User: The target is a DUF1934 domain-containing protein from Weissella.

Target sequence: MESRLIKVQLKTTIQQADDIETFTFNETGTLIQKNGHLYLRFNESVPVETPVLIKLEPKNNIMHLNRQGQSQLKLVLNPKHFTKVHYQTPLGLLPLEVKTNNLEFSLASDVSTGEIKTRYQLYQNQQLVGNYTFHLIYQTR

Starting minibinder: HVSKETNEFLENLADDLLDEVKEKGLSQGEGAERIRESQEIIVEKFPDEAGAALMQFTRILVRKLRA

Structure prediction before any mutation:
Amino acid sequence: MESRLIKVQLKTTIQQADDIETFTFNETGTLIQKNGHLYLRFNESVPVETPVLIKLEPKNNIMHLNRQGQSQLKLVLNPKHFTKVHYQTPLGLLPLEVKTNNLEFSLASDVSTGEIKTRYQLYQNQQLVGNYTFHLIYQTR
Amino acid sequence: HVSKETNEFLENLADDLLDEVKEKGLSQGEGAERIRESQEIIVEKFPDEAGAALMQFTRILVRKLRA
């Protein structure tokens, strides 16, 4: 219900064998808290503006990540299970699965600040596509 | 894993494919057909390591499309 302005610091590292790429973002966005869930919205501004929606379910230790660029990516990060990835690309739907190696939330009691840390792997046909590290810090402005 | 030369071929093939999709505004169906055609090229060019080359092609696409 109440939308609050936030600052977001995000670092994402993608590793495929010896190739490592790191993406760092400092963005403004919004936070909504509803029914024990948190919704963070911001844009990744480089290299291409990409809307991001993150839904946190702290009680269930689940995170939903939606990136809506030229490809539509929807991940459900759940340490308990492999989950199916929705990855709609200009080349069609690419079937992937995600393994969440860990998912940690550090949230202030009033949720005015928070930290998300997760490492996950993407697979196709049970073969590793890449390793992902995701570290997000947000604070209300 | 694939050789450096094979990987360079796959990188270039992925770039050409993605550039074509952007330049021509291919539909989802047309894009899917072009990926199948690319996979056929890979299997024909690298018959002894087709599985590894196809998987590497997927890794390259996923990275370039920034999953």

All structures and mutation effects here come from computational prediction, not measurement. What does R66A do in the first round?

Reply: It gives a large predicted loss. The binder's Arg66, in the loop after helix 3, lies against target Phe23 and Arg67 and forms a salt bridge with target Glu44. Alanine lacks both reach and charge, which may be why the variant cannot be placed reliably on the target.

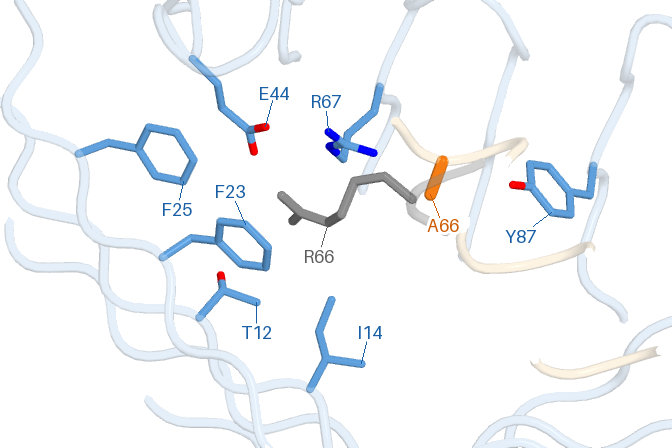
R66A, with the old side chain gray, the new one orange and target residues, including Phe23, Glu44 and Arg67, blue. Throughout, dashed lines are the polar contacts of just the one model drawn; the discussion ignores those that don't recur across predictions.

User: What about R63E?

Reply: The binder is predicted to bind much more weakly. Its Arg63, on helix 3, rests against target Gln16, whereas glutamate leaves no dependable binding arrangement. Repulsion from nearby acidic target residues is a plausible cause.

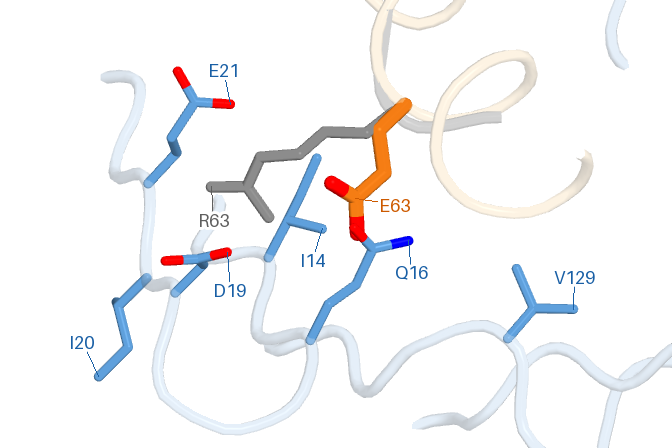
R63E laid onto the earlier pose, near target Gln16, Asp19 and Glu21.

User: How does L65V fare?

Reply: It is a predicted loss. Leu65, on binder helix 3, touches target Thr89 and makes a backbone hydrogen bond to target Tyr87. Valine keeps both and adds target Ser71 and Pro90, so the contacts do not explain the result.

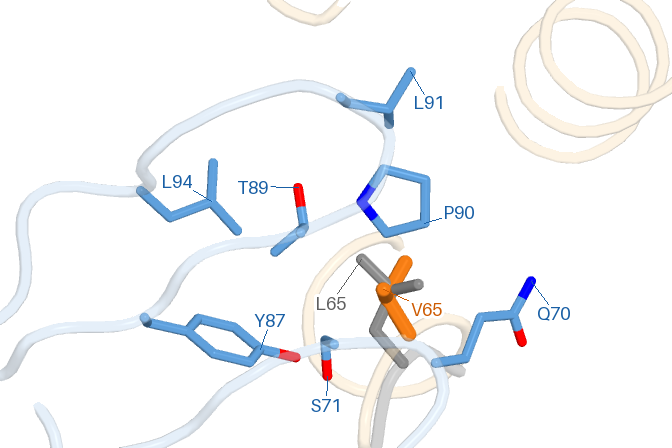
L65V beside target Ser71, Tyr87, Thr89 and Pro90.

User: And T58Y?

Reply: This variant is predicted to bind more tightly and becomes the baseline. Thr58, on binder helix 3, touches and hydrogen-bonds to target Gln124. Tyrosine spreads across target Leu94, Gln124 and Val129 and hydrogen-bonds to the backbone of target Pro95, while binder Val62 gains contact with target Leu96. The ring probably covers nonpolar surface that threonine cannot reach.

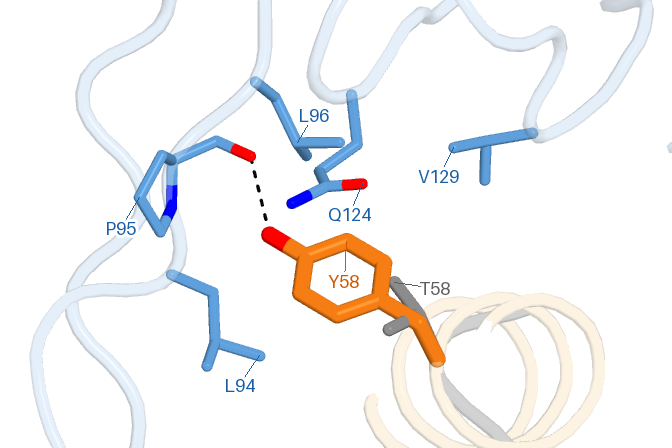
T58Y among target Leu94, Pro95, Gln124 and Val129.

User: What does R63E do on top of T58Y?

Reply: It brings a large predicted loss. Here binder Arg63 hydrogen-bonds to target Gln16 and lies against target Glu21. Glutamate gives up both interactions and puts a negative charge near that acid, probably repelling it. The binder's Tyr58 and Val62 also lose target Val129 and Leu96, respectively.

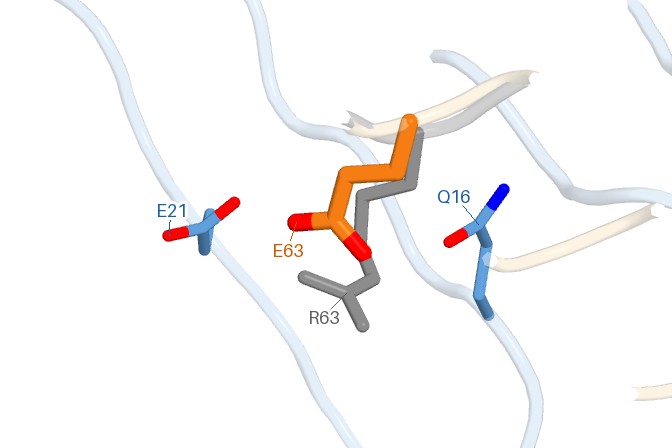
R63E next to target Gln16 and Glu21.

User: What happens with L65F?

Reply: The design is predicted to bind more weakly. Phenylalanine retains leucine's contacts and adds target Pro90 and Leu91, but binder Leu18 and Leu61 both lose that target leucine. The ring may displace well-fitted neighbours, despite new contacts elsewhere.

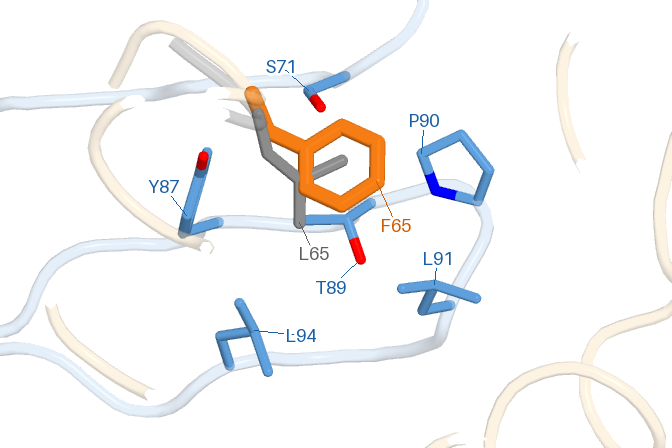
L65F with target Tyr87, Thr89, Pro90 and Leu91.

User: And Y58S?

Reply: The predicted loss is large. Serine only grazes target Gln124, giving up tyrosine's contacts with target Leu94, Pro95 and Val129. Binder Val62 also loses target Tyr87 and Leu96, suggesting that the ring helps seat this stretch of helix.

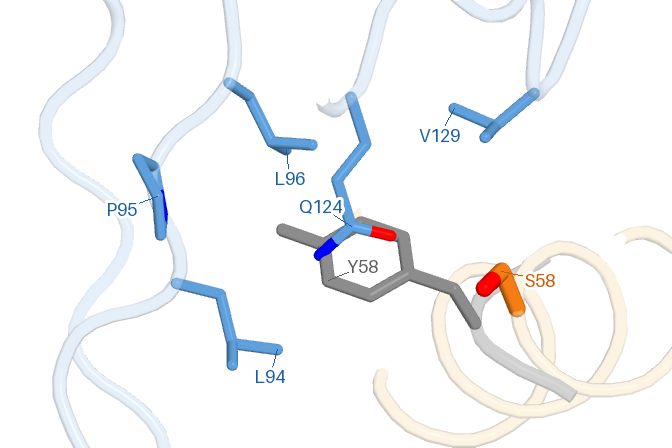
Y58S near target Leu94, Pro95, Leu96 and Gln124.

User: How does R66Y compare with the baseline?

Reply: It is predicted to bind far more weakly. Binder Arg66 hydrogen-bonds to target Thr12, touches target Phe23 and pairs with target Glu44. Tyrosine instead lies against the target's Ile14, Arg67 and Leu73 and hydrogen-bonds to its Tyr120. These contacts apparently cannot replace those of a flexible, positive side chain.

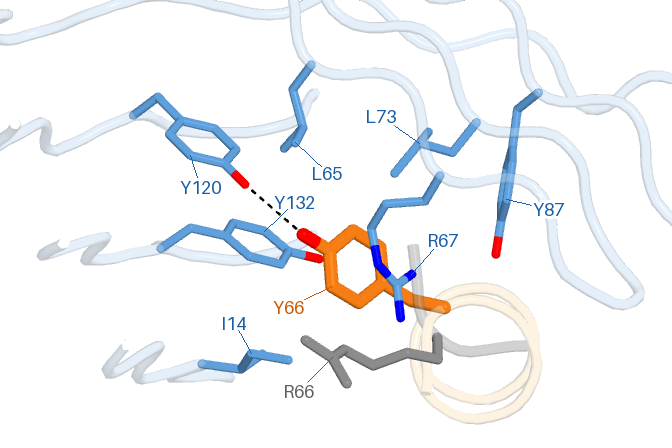
R66Y among target Ile14, Arg67, Leu73 and Tyr120.

User: What does I35F do?

Reply: It yields a large predicted gain, making T58Y+I35F the baseline. Ile35, on binder helix 2, touches target Leu91, while phenylalanine reaches both Leu91 and Leu94 in that target loop. The broader side chain probably buries this hydrophobic patch more fully, although binder Tyr58 loses target Val129.

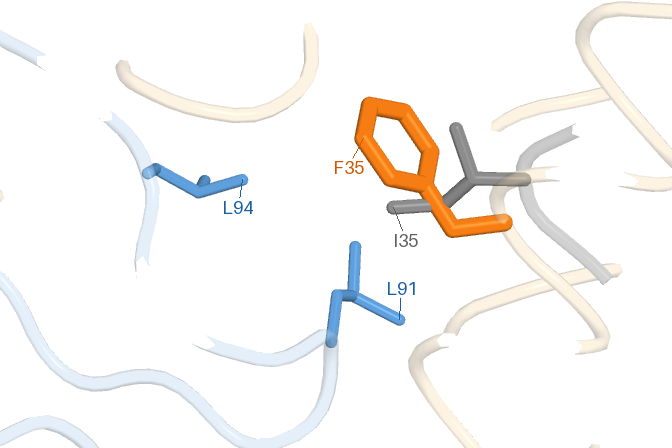
I35F beside target Leu91 and Leu94.

User: What about V62Y?

Reply: A large predicted loss follows. Val62, on binder helix 3, nestles among target Tyr87, Leu96 and Val129. Tyrosine keeps these and adds target Leu94 and Gln124, but binder Tyr58 loses target Leu94 and its hydrogen bond to target Pro95. The two binder rings, a helical turn apart, seem to compete for space.

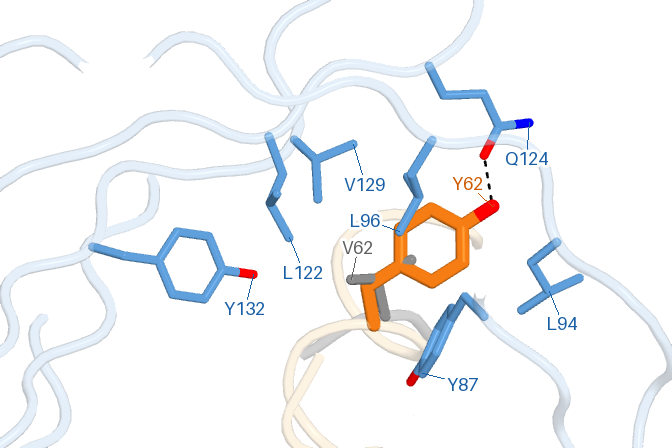
V62Y among target Tyr87, Leu94, Leu96, Gln124 and Val129.

User: And A67M?

Reply: This mutant is predicted to bind much more weakly. The binder's terminal Ala67 sits against target Tyr87, whereas methionine merely brushes target Arg67. Binder Val62 loses target Tyr87 too, so the longer side chain may unsettle the local fit.

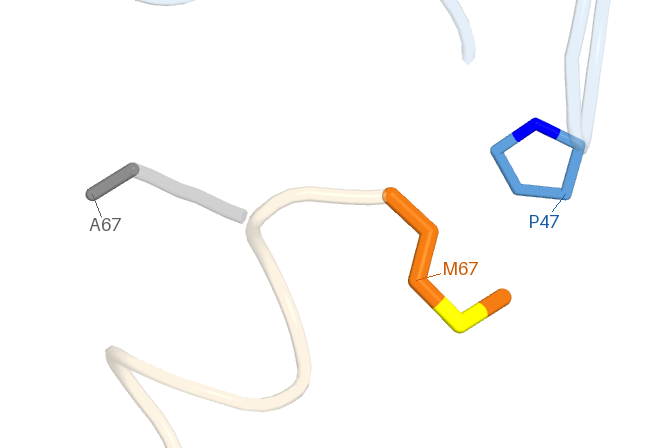
A67M near target Pro47, with the old binder laid onto the new pose.

User: What does Y58S do with Phe35 in the binder?

Reply: It gives a predicted loss. Serine hydrogen-bonds to target Gln124, but tyrosine's packing against target Leu94 and its bond to the backbone of target Pro95 disappear. A short polar side chain seems unable to span this site.

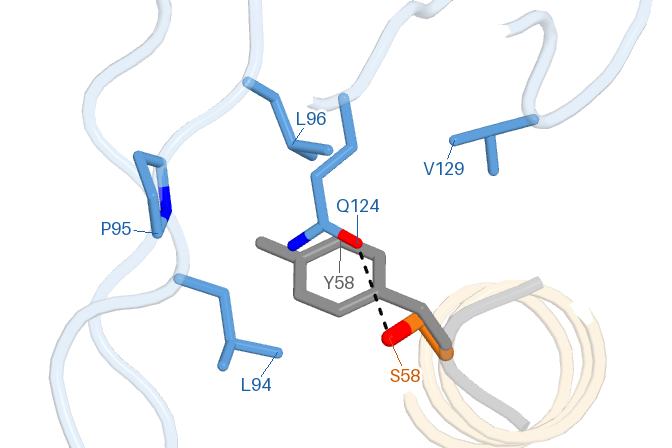
Y58S with target Leu94, Pro95 and Gln124.

User: And Y58H?

Reply: That is a large predicted loss. Histidine still lies against target Leu94 and Gln124, but hydrogen-bonds to the latter instead of the target's Pro95 backbone. This suggests that tyrosine's far-reaching hydroxyl matters, though the contacts do not explain why histidine costs more than serine.

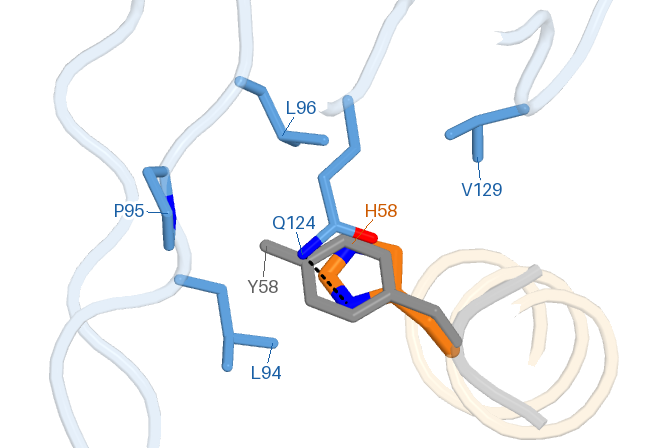
Y58H beside target Leu94, Pro95 and Gln124.

User: How does a round with R63K turn out?

Reply: Predicted binding is essentially unchanged, and the baseline keeps arginine. Lysine still touches target Gln16 and Glu21, exchanging the hydrogen bond to the glutamine for salt bridges with target Asp19 and Glu21. Either positive residue appears to suit this acidic patch.

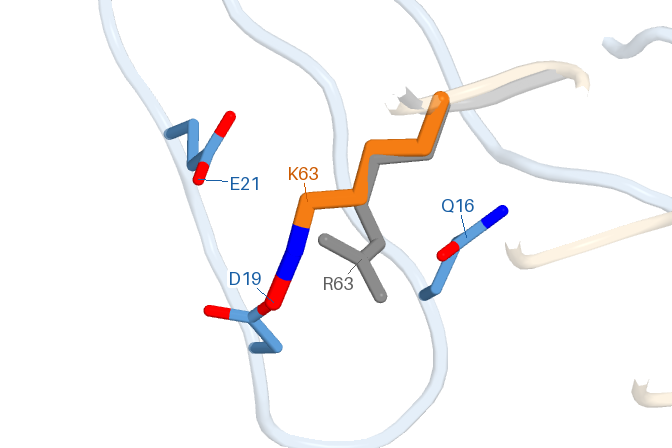
R63K near target Gln16, Asp19 and Glu21.

User: What about L65F on this baseline?

Reply: The binder is predicted to bind far more weakly. Its Leu65 touches target Thr89, and phenylalanine adds target Tyr87, Pro90, Leu91 and Leu94. Yet binder Leu18 again loses target Leu91, so the added contacts may come at the expense of existing packing.

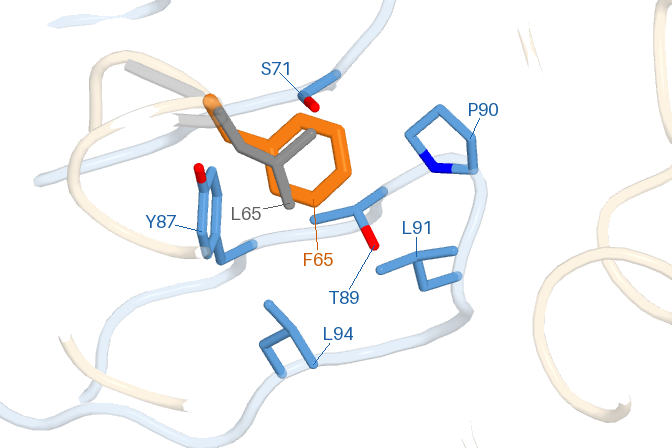
L65F among target Tyr87, Thr89, Pro90, Leu91 and Leu94.

User: And L65K?

Reply: It produces a large predicted loss. Leucine rests on target Thr89, but the lysine variant has no trustworthy placement from which to read contacts. Burying a charge beside this largely nonpolar target loop is probably costly.

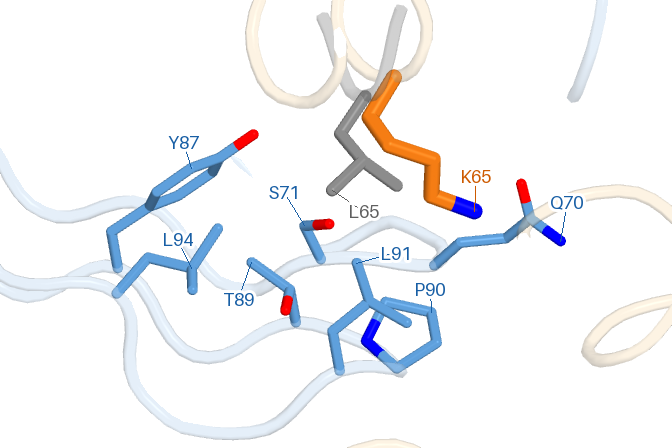
L65K laid onto the earlier pose, near target Thr89, Pro90 and Leu91.

User: What happens with R66I?

Reply: It is predicted to bind more weakly. Isoleucine preserves the backbone hydrogen bond to target Arg67 but trades target Phe23 for target Tyr87. The binder's Val62 loses that tyrosine, and its Gln28 loses target Gln88. Removing the positive charge beside target Arg67 apparently does not compensate.

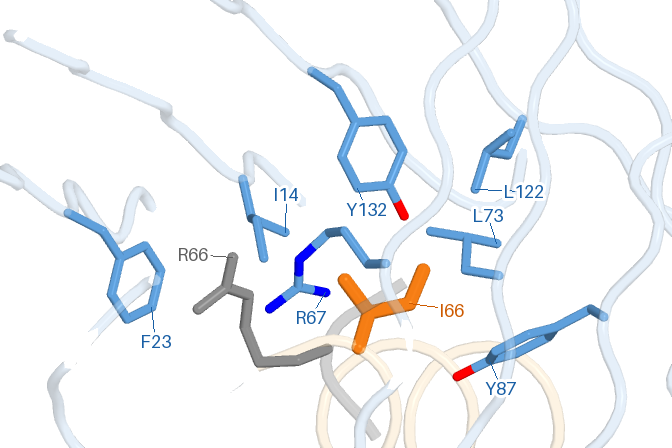
R66I with target Phe23, Arg67 and Tyr87.

User: What does A32S do?

Reply: The prediction is about level, so the baseline stands. Ala32, on binder helix 2, only skims target Pro90, Leu91 and Gly92, and serine skims the first two. Neither small side chain seems to contribute much.

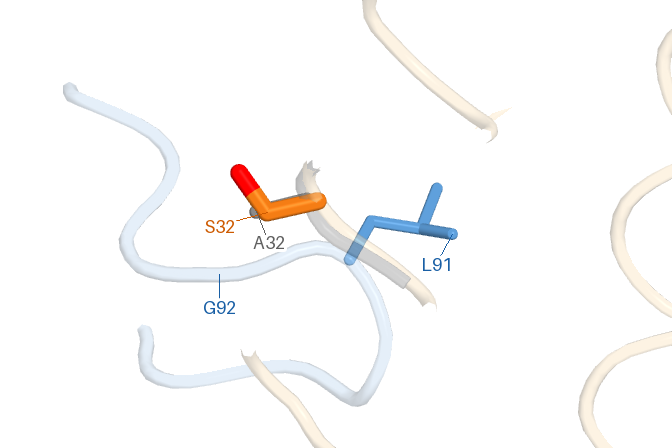
A32S beside target Leu91 and Gly92.

User: Which design is best overall, and what does this target want from a binder?

Reply: The best is T58Y+I35F, a large predicted gain over the start, with a confidently modelled interface.

Its sequence: HVSKETNEFLENLADDLLDEVKEKGLSQGEGAERFRESQEIIVEKFPDEAGAALMQFYRILVRKLRA

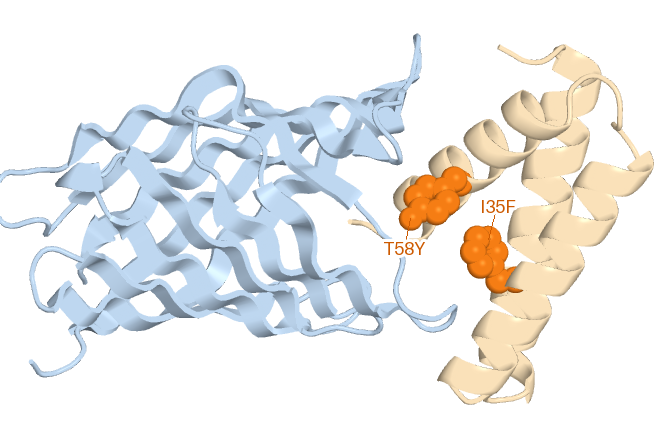
The whole final complex, with the target pale blue, the binder pale orange and the binder's Phe35 and Tyr58 side chains as orange spheres.

The predictions favor hydrophobic cover for the target loop carrying Leu91 and Leu94. The binder's Leu17, Leu18 and Leu61 gather around the first leucine, and its Phe35 spans both. At binder position 58 they favor tyrosine, which meets target Leu94 and Gln124 while hydrogen-bonding to the backbone of target Pro95.

Nearby, fit appears to matter more than bulk: binder Val62 suits target Tyr87, Leu96 and Val129, binder Leu65 suits target Thr89, and binder Ala67 suits target Tyr87. The predictions also favor arginine or lysine at binder position 63, facing target Gln16 and Glu21, and arginine at 66, against target Phe23. That arginine's salt bridge to target Glu44 is absent from the final model, so it may not be the whole reason for the preference.

In the binder, the predictions argue against glutamate at 63, serine or histidine at 58, tyrosine at 62, methionine at 67, valine, phenylalanine or lysine at 65, and alanine, tyrosine or isoleucine at 66, even where the replacement touches more of the target.